An isoleucine on a loop marks one end of this site on the target, a CheW-like domain-containing protein from Pseudomonadota. Beside it runs a strand whose backbone is available for pairing, and beyond that lie a hydrophobic patch and an arginine. The binder was an 89-residue minibinder. None of these designs was made or assayed, so every structure and binding effect here is a prediction.

Target sequence: MANDIRAVLIPIETDRKLLLPNAMVAEVMAMRSVDDSDVDEDWILGTVLWRGWDIPLIDYGLLTGYQNDEPTALASTDNIAVLKCINHPEDLPYFAVLSRGIPKLQLVSRGDIQLHEEKDVNHHAIASLVSIEDEMADIPNMNYLETQLISLIGEPA

Starting binder: MSERERLTFAELFERVYEKIPDLMRRGVKATFNFDSYAELQLPDGREVILTLEGDRAFVFERDGDEEREREVTPEEFARLLEEIERAAR

The predicted pose of the binder on its target:
Amino acid sequence: MANDIRAVLIPIETDRKLLLPNAMVAEVMAMRSVDDSDVDEDWILGTVLWRGWDIPLIDYGLLTGYQNDEPTALASTDNIAVLKCINHPEDLPYFAVLSRGIPKLQLVSRGDIQLHEEKDVNHHAIASLVSIEDEMADIPNMNYLETQLISLIGEPA
Amino acid sequence: MSERERLTFAELFERVYEKIPDLMRRGVKATFNFDSYAELQLPDGREVILTLEGDRAFVFERDGDEEREREVTPEEFARLLEEIERAAR
Repeated sequence: MANDIRAVLIPIETDRKLLLPNAMVAEVMAMRSVDDSDVDEDWILGTVLWRGWDIPLIDYGLLTGYQNDEPTALASTDNIAVLKCINHPEDLPYFAVLSRGIPKLQLVSRGDIQLHEEKDVNHHAIASLVSIEDEMADIPNMNYLETQLISLIGEPA
Repeated sequence: MSERERLTFAELFERVYEKIPDLMRRGVKATFNFDSYAELQLPDGREVILTLEGDRAFVFERDGDEEREREVTPEEFARLLEEIERAAR
């Protein structure tokens, strides 16, 4: 009996991806206008309009330190992956992650995932580092991301 | 090929999602989930929305002032995918 999962790989940098169950990905859409936020964090890019609501858009690569001090400019080839919050949905039902390319659906067996050692995880937003075939991927810490966004967006300071 | 004509809708939607990167490079704008929905805005101005509901699929098409919405067979779906690929740049 196969225990395969439908997973989405979201490109965040060259040779680095986010790995999420497909059930957590609500929609993928092309880059669109980003409204500035009052939040003084460089990894919070602002908000995007999605299905009539303004939701926060984040740069996971910048948050987790894969980039230099300067954010990479948004490009027309970038995409937006809308994620379903599962830890604090009453406070923040959705947020979006910048995708530096087009997210890919992949059927993943648990035996295909190689977990890296915890000591290689260097940011609270990363729950695990894994390899799938030839690709490195982060399993994100969704509770951390949701909690940070709720704190930063829901408070005036 | 005859296997293409007998694909399930799940397999056909998987093909849609596999083709989206090339379609977008060729001027298609796409909004989609990986389960049941793809909205494609073609370079010629047409809009096509593909929806999967259980074992049934529906197609909405808008071409200027003309709109058409219908349930499709797998064969009709596959032919529509070929048409969409030809309409990309």

In the starting model, P21 and M24 of the binder's first helix rested on that isoleucine, target I102. On the binder's first strand, F32 paired backbone to backbone with target V28, and T31 lay against target E27 and M29. The following loop brought F34 and D35 to the region around target R6.

## Variant 1: F34H

Binder F34 packed on target V8, P103, K104 and L105 and had a backbone hydrogen bond with R6. F34H was predicted to render the binder more potent, and became the working design.

H34 touched only target N22, and binder D35 lost its salt bridge to R6 and its hydrogen bond to N22. Elsewhere, binder Y17 reached target L105 and binder R25 reached I102. With so much given up, the contacts do not readily explain the gain.

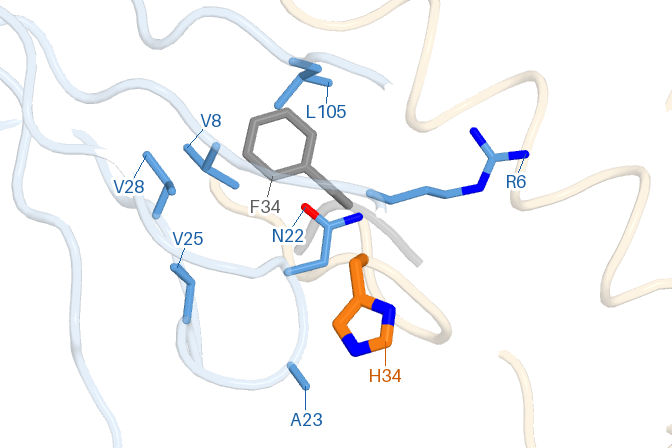
F34H near target R6, V8, N22 and L105, with the old side chain in gray, the new one in orange and target residues in blue. These views use one predicted model apiece and draw its polar contacts as dashes; a bond that most other predictions lack is treated as absent in the text.

## Variant 2: S36N

Binder S36, in the loop, had no persistent contact with the target. With S36N, predicted affinity worsened, and the edit was dropped.

N36 found no lasting partner either, but the interface rearranged. H34 left target N22 for L105 and a backbone hydrogen bond with R6, D35 regained its salt bridge, and the Y17 and R25 contacts disappeared. The effect was presumably indirect, through the loop's conformation.

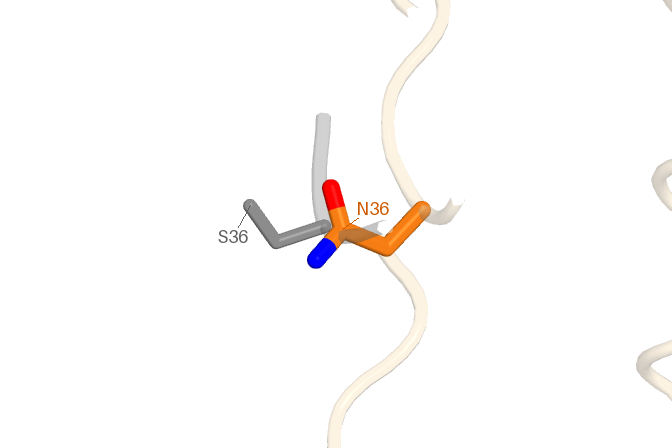
S36N, with no target residue near enough to be drawn.

## Variant 3: M24S

Binder M24 lay against target I102. M24S, placed in the working design, shifted predicted binding favorably and was kept.

The binder moved on the target. S24 still touched I102, and binder I20 and F32 now joined it there. H34 recovered the backbone hydrogen bond with target R6, while its N22 contact and those of Y17 and R25 were lost. Removing the long methionine probably let I102 settle among several binder side chains.

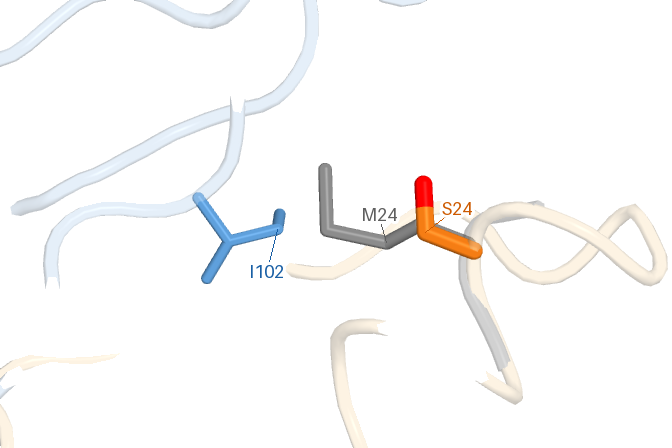
M24S beside target I102, with the earlier binder superimposed on the variant.

## Variant 4: I20S

Binder I20 was now part of the group around target I102. The predicted effect of I20S on affinity was severely detrimental, and isoleucine stayed.

No reliable binding mode emerged. Serine likely removed a hydrophobic wall beside I102, and may also have weakened the packing of the helix itself.

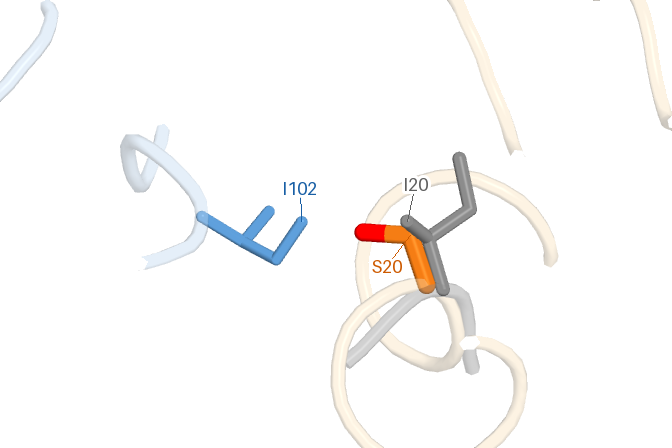
I20S and target I102, with the variant superimposed on the working design.

## Variant 5: A30D

Binder A30 shared a backbone hydrogen bond with the target's own A30, extending the strand pairing. A30D was predicted to make the binder far less potent and was discarded.

The variant could not be placed with confidence. Aspartate is a poor strand former and costly to shield from water, and either property could have upset the pairing.

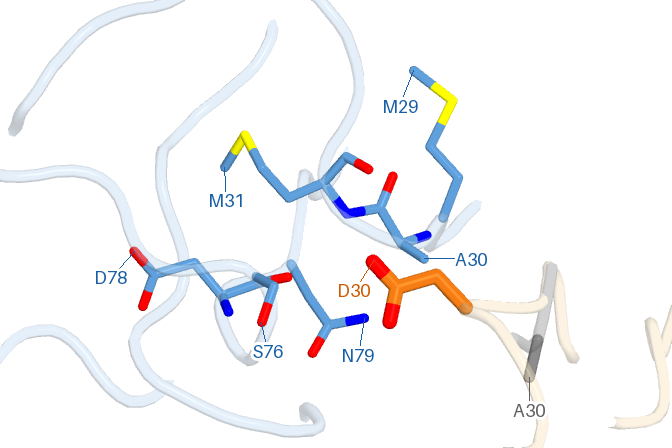
Binder A30D near target M29, A30, D78 and N79, with the variant superimposed on the working design.

## Variant 6: H34F+S36N

Binder H34 by now packed on target K104 and L105, with hydrogen bonds from its backbone to R6 and to the backbone of P103; S36 still had no steady partner. With H34F+S36N, predicted affinity improved, and both edits were carried forward.

F34 kept the R6 bond and traded the P103 hydrogen bond for packing across V8, P103, K104 and L105, while N36 remained unengaged. Phenylalanine plausibly covered this largely nonpolar patch better in the pose that followed M24S. Still, neither edit was tried alone in this background, and each ran against an earlier result, so the gain belongs to the pair.

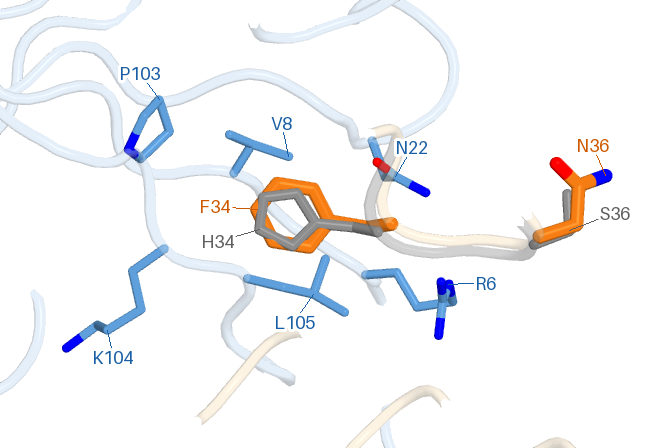
H34F+S36N, with target R6, V8, P103, K104 and L105.

## Variant 7: A30R

Binder A30 still paired with target A30 through the backbone. Placed in the working design, A30R shifted predicted binding sharply for the worse and was not kept.

R30 preserved the pairing, packed on target A30 and added a hydrogen bond to N79, but binder S24 and F32 both lost I102. The long side chain seems to have bought peripheral contacts at the cost of central packing. Since aspartate also fared badly, the position probably needs something small and neutral.

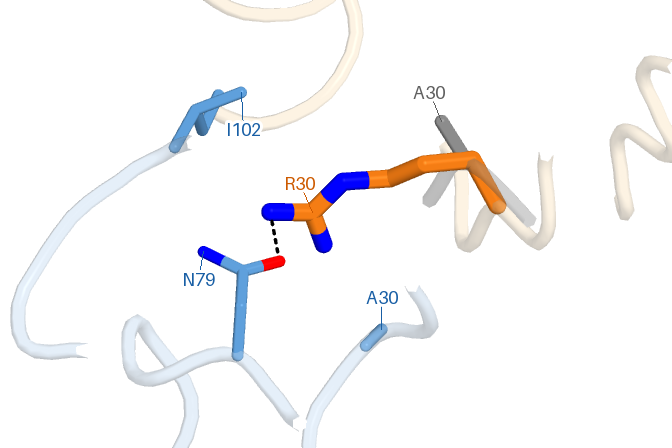
Binder A30R with target A30, N79 and I102.

## Variant 8: N33F+F34R

Binder N33 only grazed target A26, whereas F34 covered the patch from V8 to L105. The expected effect of N33F+F34R on affinity was strongly detrimental, and the pair was rejected.

There was no dependable model of the complex. Arginine at 34 would bring a positive charge near target R6 and K104, a plausible problem, but its effect cannot be separated from that of N33F.

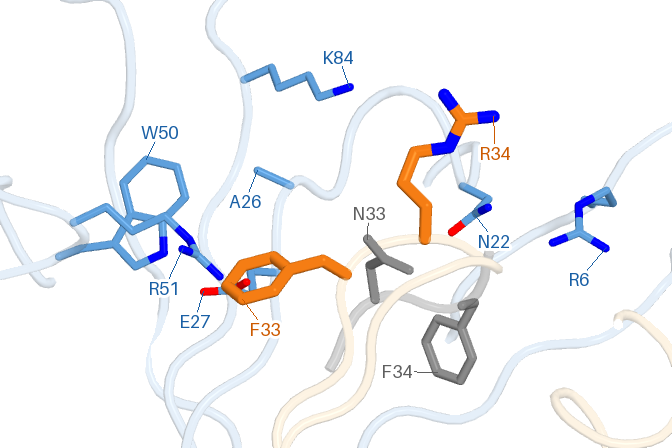
N33F+F34R near target R6, N22, A26 and E27, with the variant superimposed on the working design.

## Variant 9: P21I

Binder P21 touched target I102 from the first helix. P21I was predicted to leave the binder less potent, so proline remained.

I21 packed on I102 as well, and the contacts do not account for the loss. Proline may shape the helix here in a way that isoleucine cannot.

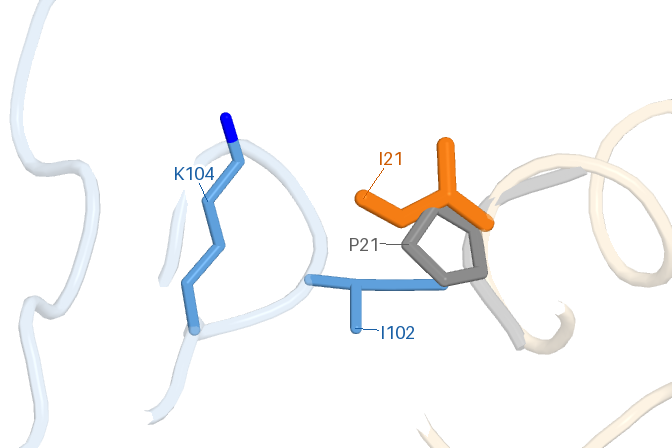
P21I beside target I102 and K104.

## Variant 10: T31I+F34H

Binder T31 lay on target E27 and M29, and F34 on the hydrophobic patch. With T31I+F34H, predicted affinity worsened greatly, and the working design was unchanged.

I31 kept threonine's partners. H34 held on to R6, K104 and L105 but no longer packed on V8 or P103; the pose shifted, and binder S24 came off I102. Thinner coverage of the patch is a possible cause, though this variant alone could not apportion the loss.

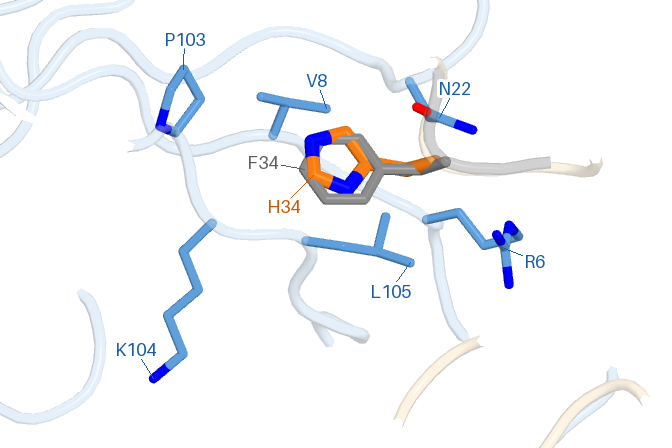
The F34H edit of this pair, with target R6, V8, P103, K104 and L105.

## Variant 11: T31P

Binder T31, against target E27 and M29, sat between the two strand-pairing residues. T31P, introduced into the working design, moved predicted binding steeply downward and was set aside.

The binder adopted a different pose, with P31 just brushing target L115, S128 and I139. Proline lacks a backbone NH and bends strands, so it probably spoiled the edge needed for pairing.

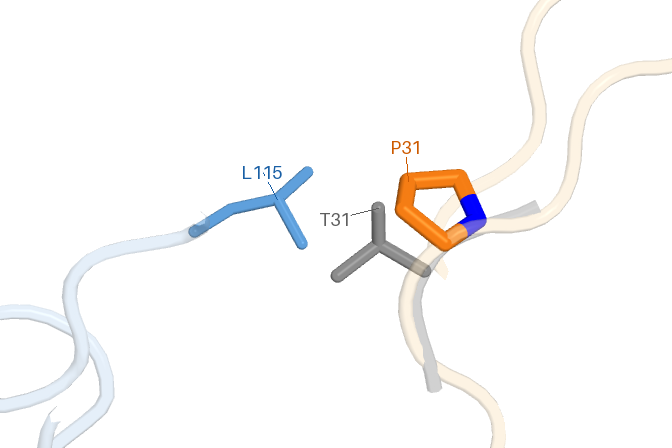
T31P near target L115, with the working design superimposed on the variant.

## Variant 12: F34D

Binder F34 again supplied the packing on target V8, P103, K104 and L105. The computed effect of F34D on affinity was heavily detrimental, and phenylalanine was retained.

No convincing pose was found. Despite nearby R6 and K104, a short carboxylate apparently could not replace a ring over nonpolar surface.

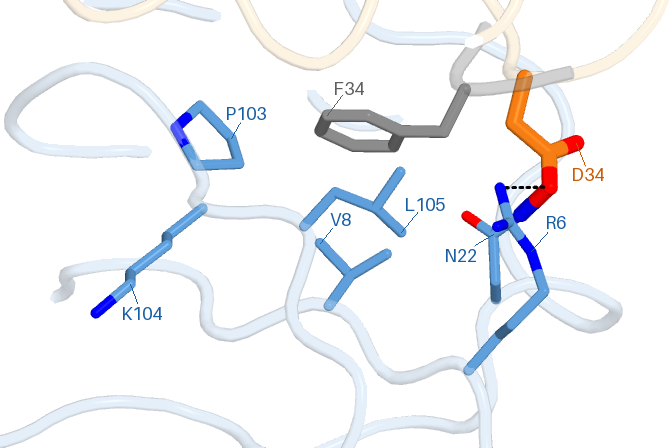
F34D with target R6, V8, P103, K104 and L105.

## Variant 13: D35P

Binder D35 formed a salt bridge with target R6 and a hydrogen bond with N22. D35P was predicted to render the binder much less potent and went no further.

The binder's placement became uncertain. Proline can make neither interaction and also constrains the backbone next to F34; either could explain the result.

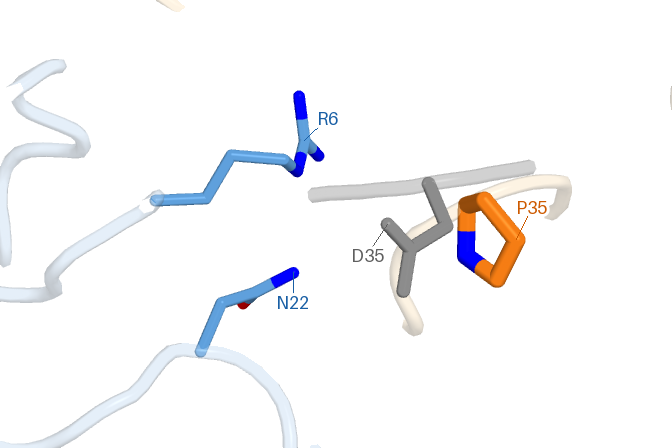
D35P near target R6 and N22, with the variant superimposed on the working design.

## Variant 14: T31I

Binder T31 rested on target E27 and M29. With T31I alone, predicted affinity was roughly maintained, and the working design kept threonine.

I31 touched the same residues. Both side chains are beta-branched and suit a strand, so the hydroxyl seems dispensable. This points to F34H, alone or in combination, as the source of the loss in variant 10, although it had helped in the starting design.

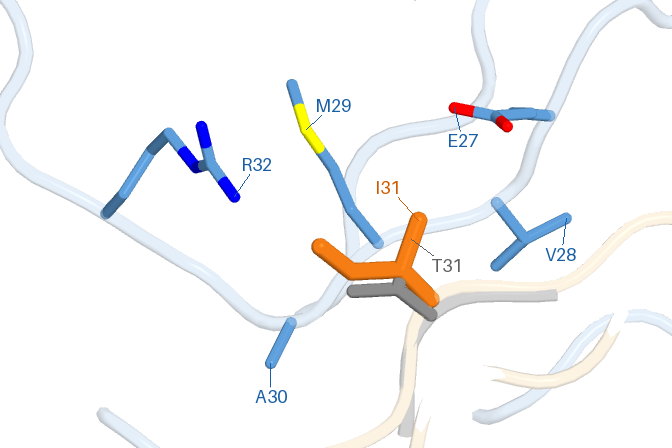
T31I with target E27, V28 and M29.

## Variant 15: S24L

Binder S24 touched target I102. S24L, placed in the working design, shifted predicted binding very unfavorably and was rejected.

L24 reached I102, but binder F32 no longer did. Like the original methionine, leucine probably took up the room I102 needed to nestle against F32.

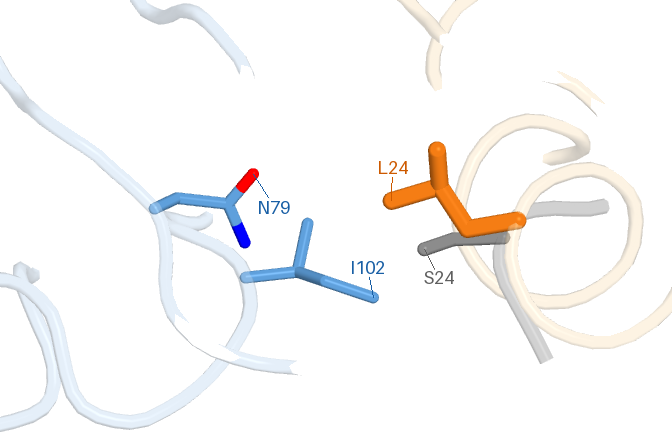
S24L with target I102 and N79.

## What the target wants

The best design was variant 6, which differed from the start only by M24S+S36N. It was predicted to bind far better, with a confidently modelled interface.

Final binder: MSERERLTFAELFERVYEKIPDLSRRGVKATFNFDNYAELQLPDGREVILTLEGDRAFVFERDGDEEREREVTPEEFARLLEEIERAAR

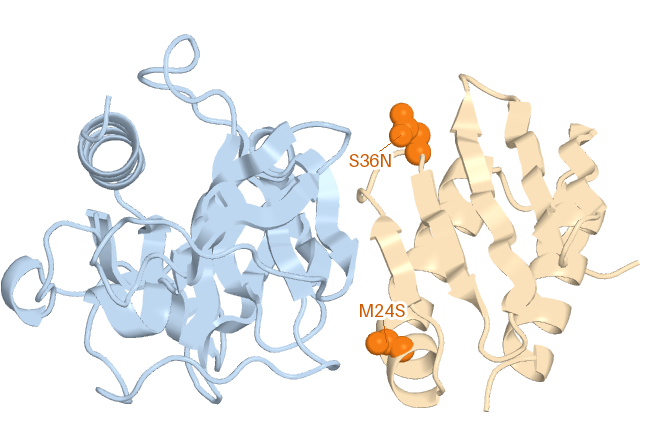
The final complex, with the target in pale blue, the binder in pale orange and the side chains that differ from the start as orange spheres.

The predictions favor a binder that gathers I20, P21 and F32 around target I102, with a small residue such as serine at 24 to leave room. They favor an unbroken strand, with binder A30 and F32 pairing to target A30 and V28, and threonine or isoleucine at 31 lying on E27 and M29. In the loop they favor phenylalanine at 34 over target V8, P103, K104 and L105, and aspartate at 35 for R6 and N22. Histidine at 34 and asparagine at 36 each depended on the surrounding sequence.

The models argue against bulk at 24, serine at 20, isoleucine at 21, charged side chains at 30 or 34, and proline at 31 or 35.